Substitutions in a nanobody against Ruegeria HisA1

The target is 1-(5-phosphoribosyl)-5-[(5-phosphoribosylamino)methylideneamino] imidazole-4-carboxamide isomerase 1 (HisA1) from Ruegeria sp.

Target sequence: MMIYPTMELLDGRCVTLDKGNLDAPMIWHVDPVETAKGFAEAGAEWMHLTDFNALQGDSSNQDLVEELIRTAGLPIQLGGGIRSREQAEFWIEKGVGRVVIGTMAAYDPAAVAELAKYYPDQVVLAVDVWQGQVMTEGWRKSGAWTPEAFVKAFGNAPFAGILVTDIDSDMSDLDAQLGLISGLAEQAHSPVIASGVVRSKDDISRLKYLPNISGALVGRALFNKTITLEEAMETAQPNPEPVAEFL

Starting nanobody, numbered sequentially along the chain: EVQLVESGGGLVQPGGSLTLSCAASGFTVSSNYLAWYRQAPGKKRELVAGITQAGHYIDRDSVRGRFTISRDNAKNSVYLQMNSLRAEDTAVYYCVTYHQEGWMVFDYWGQGTLVTVSS

Predicted structure:
């Protein structure tokens, strides 16, 4: 199972949002570029990057995101404010590895399915869930979609991944969160990536034994130092060796 | 004690230039995120320009190419060079940093300096 170290940007700062609240971010006192280079140095194969300013139509982070793409030393899957084919193509031309698309997909599924066919392995479908509904516009609007209907609307479109985020993760029963992700993974025709469910190594251990889960995002747990990136990747390996009790 | 003191605001004509200064004490500007925010009457505070701990720039699209943030480590100060000023740039401008004290991160704001762009 692949680990995606996850960075979220607001006003050029690494942040974590509490229940998607942009007005009260938890701010991490780290440099974004040096942090991303640290992900590459630890041996991560991908990172996930969310631009919260871009989700609000604000291009304040654009030069910083372009620098991350050039200098982080690993491929980036980028989400935030990608609402047209032209915007997706802009980032692909800048060298981003994948574009993550949610709002556009909710409003025009056919256009996003076509984009996924035109750019193989470069389009990730975002499925952001709160209380049984797909959320759009940076988690500010409830959509017209249930998660199951949303995924079905794309049929067999060749997404690089389907990124399932449980926005209500810090208040949710983990078993209910894993039930949602597992259920979507059973009906999906593309690899499913879990987001918002990793709080510790134990969560990674539970995810890696679920069928059809190809990866997991790890964000808050890295920045609050609950788990190191090396520990997360080691735990995600198919055959970890057991630790002897007498050691 | 962390303190930020802004200066350099005033009245300026459209198309003019102005340099804002922020004198910092209680921390080293080279080790911190520093930014200028502004608040126009009846609007929320908004980012204008920022500089990360490692010296990477962030700026609002509406000021890109016109405003430049910089820091002077020897003077422990941060500047905002504002060129090609427009009426919509009229606001109170704040110098902002985030500083870690123990296990907590705190935001620190200056008192603000008023910039008025008017004919």

Every structure and effect on binding described here is a computed estimate, presumably reasonable but never measured.

1. The first substitution is p.Tyr98Phe in the binder's CDR3, where the tyrosine hydrogen-bonds to target Arg13 and rests against both Arg13 and Ile27. What it does to predicted binding is weaken it sharply. No reliable pose emerges. Phenylalanine keeps the ring and lacks only the hydroxyl, so the bond to the arginine probably matters.

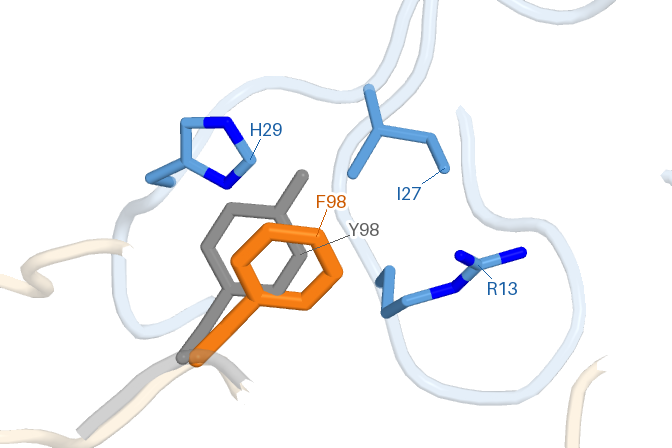
The site of p.Tyr98Phe, with the old side chain in gray, the new one in orange, and target Arg13, Ile27 and His29 in blue. Each close-up shows one of several predicted models, with close polar atoms joined by dashes; the text counts only contacts that most of the models share.

2. Next, p.Gly102Gln replaces a CDR3 glycine that makes no lasting contact with the target. Compared with the current lead, still the starting design, this binder shows a large loss of predicted affinity. It cannot be placed with confidence. Contacts do not explain this, though the loop may need glycine's backbone freedom.

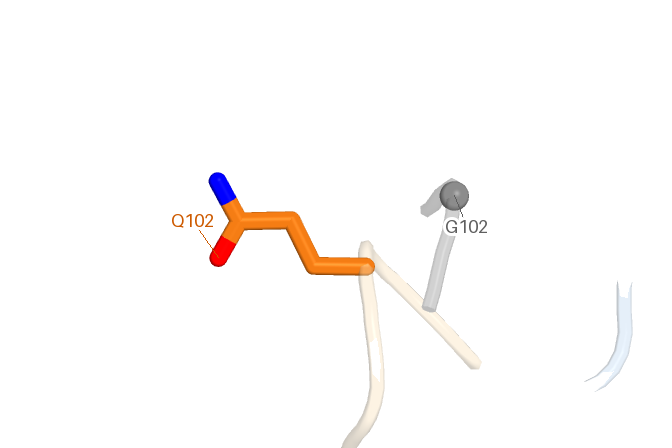
A close-up of p.Gly102Gln.

3. This round pairs p.Ser31Thr in CDR1 with p.Thr52Val in CDR2. The serine grazes target His29, while the threonine hydrogen-bonds to target Asp31 and leans on Pro32. The direction for predicted binding is steeply downward. No dependable complex appears. Valine cannot make threonine's hydrogen bond, but this round alone cannot separate the two substitutions.

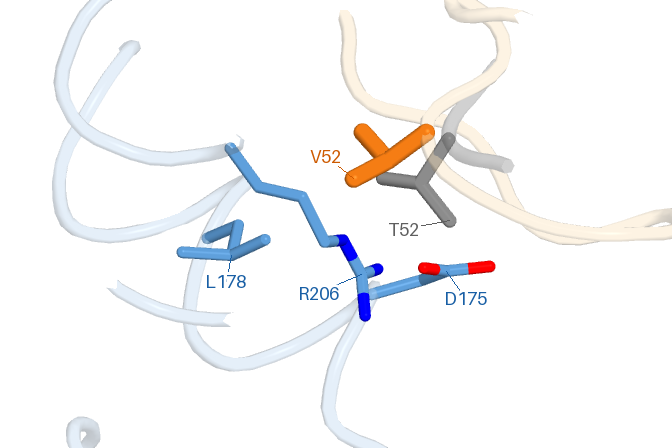
The site of p.Thr52Val, with target Asp175, Leu178 and Arg206.

4. With p.Gly102Tyr, an aromatic ring replaces the CDR3 glycine that has no regular partner on the target. The expected effect is much weaker binding. The pose is uncertain, as with glutamine, suggesting that the problem lies in giving up glycine's small size or flexibility.

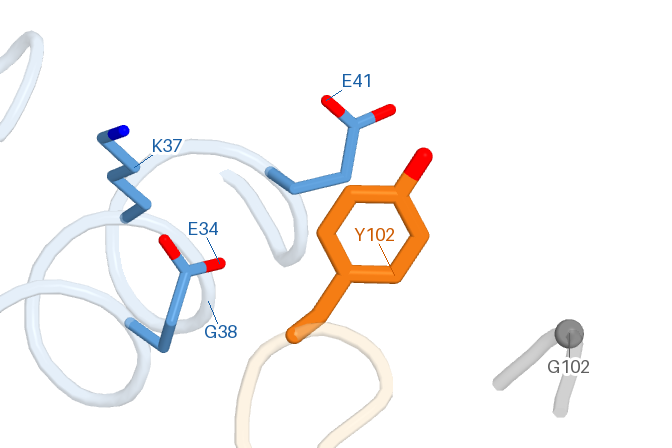
The site of p.Gly102Tyr, with target Glu34, Lys37, Gly38 and Glu41.

5. In CDR2, p.Ala54Gly trims an alanine that touches target Asp31 and hydrogen-bonds to it through the binder's backbone. Against the current lead, this binder shows a gain in predicted affinity and takes its place. Gly54 keeps the hydrogen bond without the packing. Removing the methyl group may let the loop settle more comfortably around the aspartate.

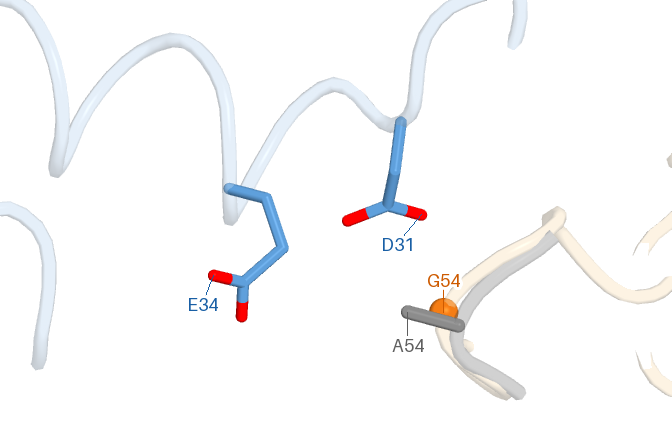
The site of p.Ala54Gly, with target Asp31 and Glu34.

6. The substitution p.Tyr98Asp puts an acid in place of the binder tyrosine that bonds to target Arg13 and lies against Ile27. Modelled binding heads sharply downward. There is no trustworthy pose. Aspartate could in principle pair with arginine, but it probably lacks the reach and packing surface of tyrosine.

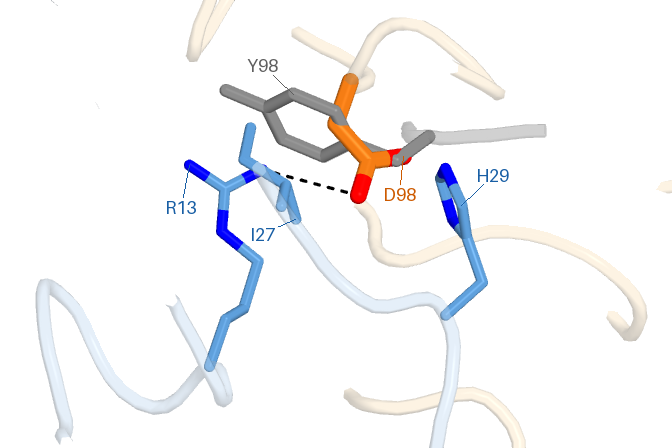
The site of p.Tyr98Asp, with target Arg13, Ile27 and His29.

7. Now p.Thr52Val comes alone, changing the binder threonine that bonds to target Asp31 and touches Pro32. What it does to computed binding is weaken it greatly. The nanobody finds no convincing position. Valine is nearly the same shape as threonine, which points to the hydroxyl as the important feature. Its loss could also account for round 3.

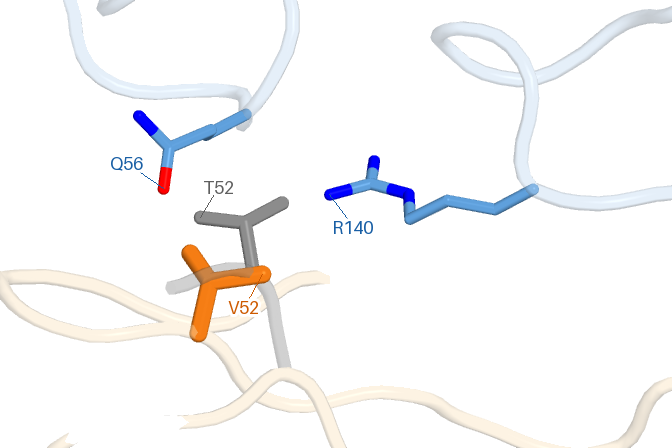
The site of p.Thr52Val, with target Gln56 and Arg140.

8. In p.Tyr57Thr, the outgoing CDR2 tyrosine only brushes target Asp63 and Leu64. Relative to the current lead, the binder gains predicted affinity, so Thr57 is carried forward with Gly54. The threonine just skims target Asp63. No new contact explains the gain, though a beta-branched residue may suit the local backbone.

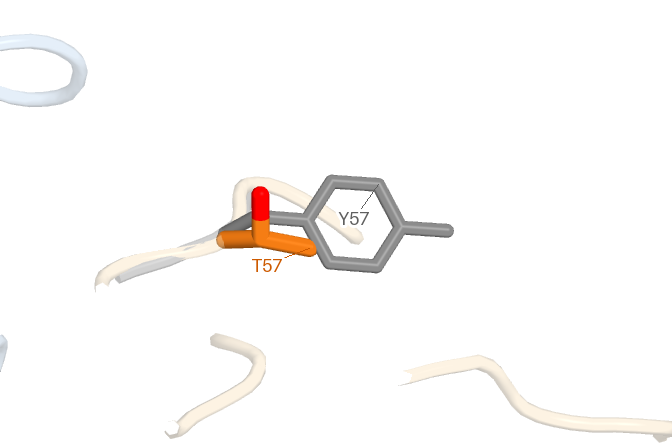
A close-up of p.Tyr57Thr.

9. The substitution p.Gln53Asn shortens a CDR2 glutamine that, in the current lead, hydrogen-bonds to the backbone of target Val30 and lies against Asp31. The direction for expected binding is strongly downward. No pose is well supported. The amide survives, but with one less methylene it may fall short of the target backbone.

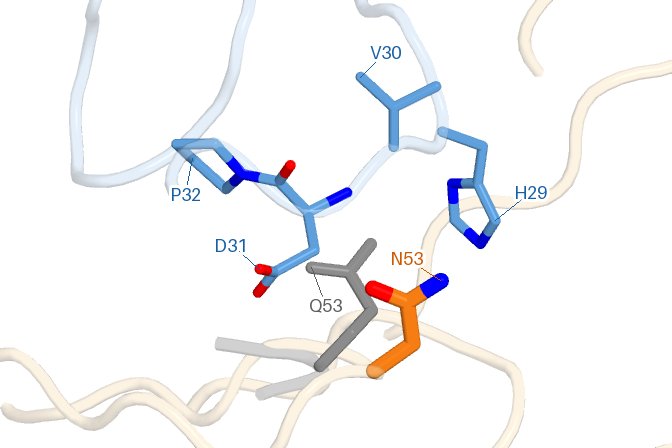
The site of p.Gln53Asn, with target His29, Val30, Asp31 and Pro32.

10. This round combines p.Thr52Lys, p.Gln53Lys and p.Ile58Ser in CDR2. The threonine bonds to target Asp31, the glutamine bonds to the target's Val30 backbone, and the isoleucine sits against target Asp11, Gly12 and Leu64. Together the substitutions weaken predicted binding severely. No credible pose remains. Positive charge near an acidic surface apparently cannot replace well-fitted bonds and packing, though no single change can be blamed.

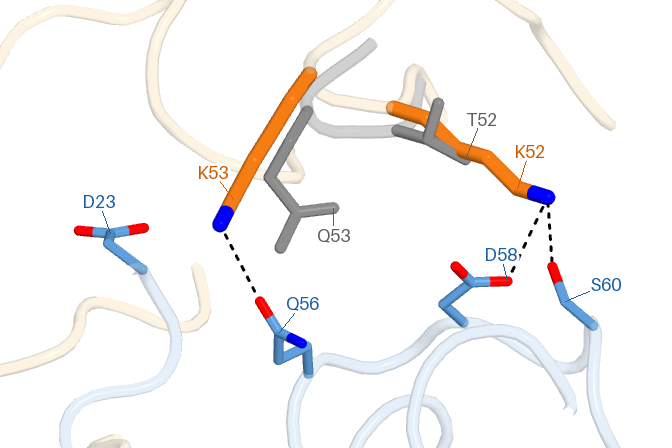
The sites of p.Thr52Lys and p.Gln53Lys, with target Asp23, Gln56, Asp58 and Ser60.

11. Next come p.Tyr33Arg, p.Gly54Arg and p.His56Val. The CDR1 tyrosine bonds to the backbone of target Asp11 and leans on Arg13. In CDR2, the glycine's backbone bonds to target Asp31, and the histidine touches target Val33 and Glu67, hydrogen-bonding to the latter. Compared with the current lead, this binder shows a heavy loss of modelled affinity. Its placement is unresolved. Repulsion from target Arg13, crowding at Asp31 and loss of the histidine's contacts could each contribute.

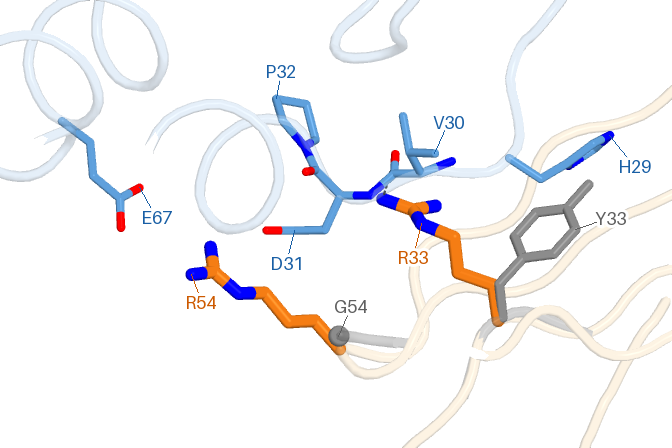
The sites of p.Tyr33Arg and p.Gly54Arg, with target His29, Val30, Asp31, Pro32 and Glu67.

12. The pair p.Tyr33Asn and p.Ile58Tyr changes two binder residues that meet at target Asp11. The tyrosine bonds to its backbone, and the isoleucine nestles against it, Gly12 and Leu64. Predicted binding moves far downward. The nanobody adopts a different pose, with Asn33 making no stable contact and Tyr58 lying against target Trp130 and Gln133 through Met135, bonding to the backbones of Val134 and Thr136. These contacts on another surface seem a poor trade for the original fit.

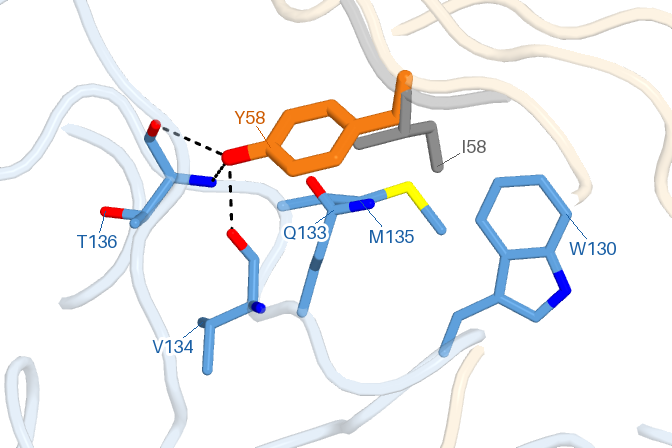
The site of p.Ile58Tyr, with target Trp130, Gln133, Val134, Met135 and Thr136.

13. Here p.Ile58Val joins the CDR3 substitutions p.His99Thr and p.Val105Thr. The isoleucine contacts target Asp11, Gly12 and Leu64, the histidine has no consistent partner, and Val105 grazes target Ile27 and His29. What the trio does to predicted binding is strengthen it, and all three enter the current lead. Val58 fits against target Gly12, Ser60 and Leu64, Thr99 stays unengaged, and Thr105 touches target Ile27 and bonds to its backbone. Binder Asn32 and Gln100 gain hydrogen bonds to target His29, while binder His56 loses its bond to target Glu67. The hydroxyl of Thr105 may help anchor CDR3, but the credit belongs to the set.

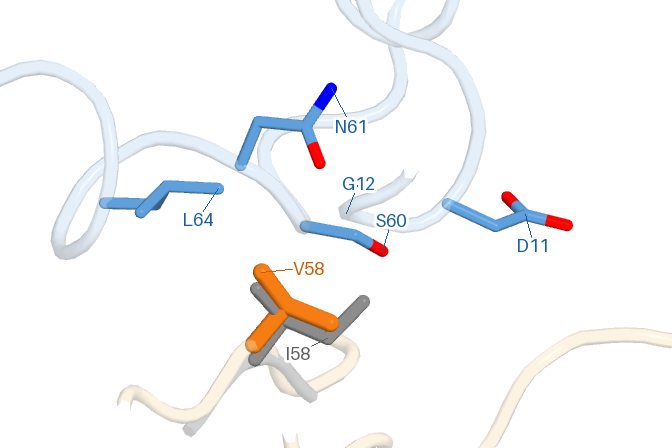
The site of p.Ile58Val, with target Asp11, Gly12, Ser60, Asn61 and Leu64.

14. Two phenylalanines arrive with p.Tyr33Phe and p.Thr57Phe. The tyrosine covers target Asp11 through Arg13 and bonds to the Asp11 backbone, while the threonine brushes target Asp63 and Leu64. Against the current lead, the binder shows a large drop in computed affinity. Phe33 still meets target Gly12 and Arg13 but loses the bond, and Phe57 remains peripheral. Other contacts shift: binder Arg60 gains a salt bridge to target Asp58, and binder Asn32 loses its bond to target His29. The missing tyrosine hydroxyl is a plausible cause, although restoring a ring at position 57 may also cost something.

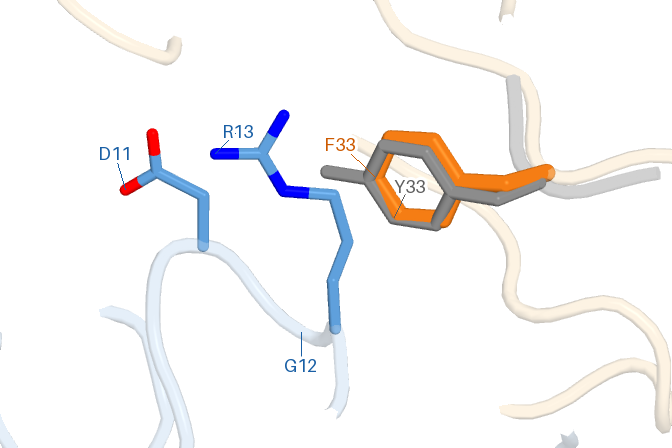
The site of p.Tyr33Phe, with target Asp11, Gly12 and Arg13.

15. This round makes p.Asp59Asn in CDR2 and p.Met104Lys in CDR3. The aspartate shares a backbone-to-backbone hydrogen bond with target Ser60 and sits near the target's likewise negative Asp63. The methionine has no persistent contact. The direction for predicted binding is slightly upward, and both substitutions are kept. Asn59 retains the backbone bond, and Lys104 skims target Met26. Binder Asp61 bonds to target Ser59, binder Arg64 forms a salt bridge with target Asp63, and binder Gln100 meets target Met26, though binder Asn32 loses its hydrogen bond. Relief of charge repulsion is a likely contributor, but it is not tested alone.

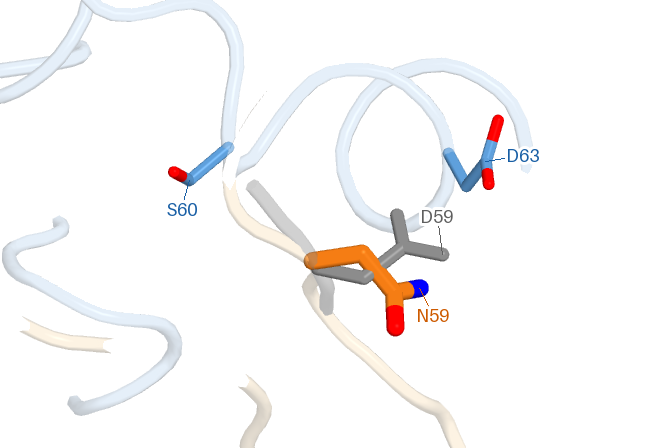
The site of p.Asp59Asn, with target Ser60 and Asp63.

16. The substitutions p.Tyr33Asp, p.His56Arg and p.Thr105Phe span all three CDRs. The tyrosine bonds to the target's Asp11 backbone, the histidine rests on target Val33 and Glu67, and the threonine bonds to the target's Ile27 backbone. Their expected effect is to weaken binding drastically. No reliable pose is found. Two bonding hydroxyls vanish and an acid is introduced where it would face target Asp11, any of which could be responsible.

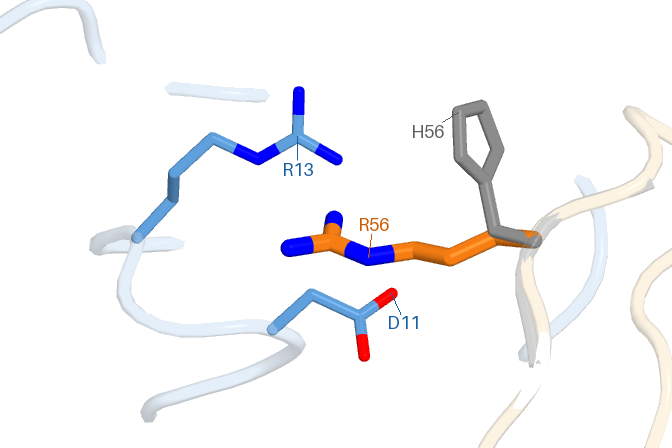
The site of p.His56Arg, with target Asp11 and Arg13.

The best design is the lead from round 15, carrying p.Ala54Gly, p.Tyr57Thr, p.Ile58Val, p.Asp59Asn, p.His99Thr, p.Met104Lys and p.Val105Thr. It is predicted to bind far better than the starting nanobody, with a confidently modelled interface.

Final sequence: EVQLVESGGGLVQPGGSLTLSCAASGFTVSSNYLAWYRQAPGKKRELVAGITQGGHTVNRDSVRGRFTISRDNAKNSVYLQMNSLRAEDTAVYYCVTYTQEGWKTFDYWGQGTLVTVSS

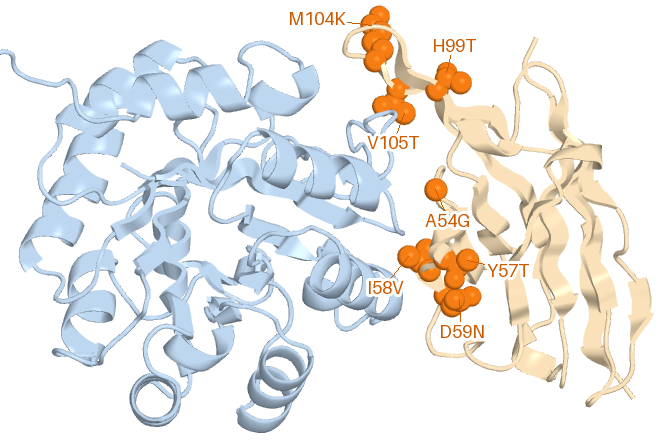
The whole final complex, with the target in pale blue, the binder in pale orange, and side chains that differ from the start as orange spheres.

The predictions favor a binder that offers precisely placed hydrogen bonds to two stretches of the target, Asp11 to Arg13 and Ile27 to Pro32. The clearest preferences are binder Tyr98 for target Arg13, binder Thr52 for target Asp31, and the full length of binder Gln53 for the target's Val30 backbone. Glycine is preferred at binder positions 54 and 102, and threonine at 57.

On the less direct evidence of combined substitutions, the predictions also favor hydroxyls that reach the target backbone from binder Tyr33 and Thr105, histidine at 56, a compact hydrophobic residue at 58, and a neutral one at 59 beside target Asp63. They argue against removing bonding hydroxyls, shortening Gln53, adding bulk at the two glycines, or trading fitted contacts for charged side chains, even where the charges look complementary.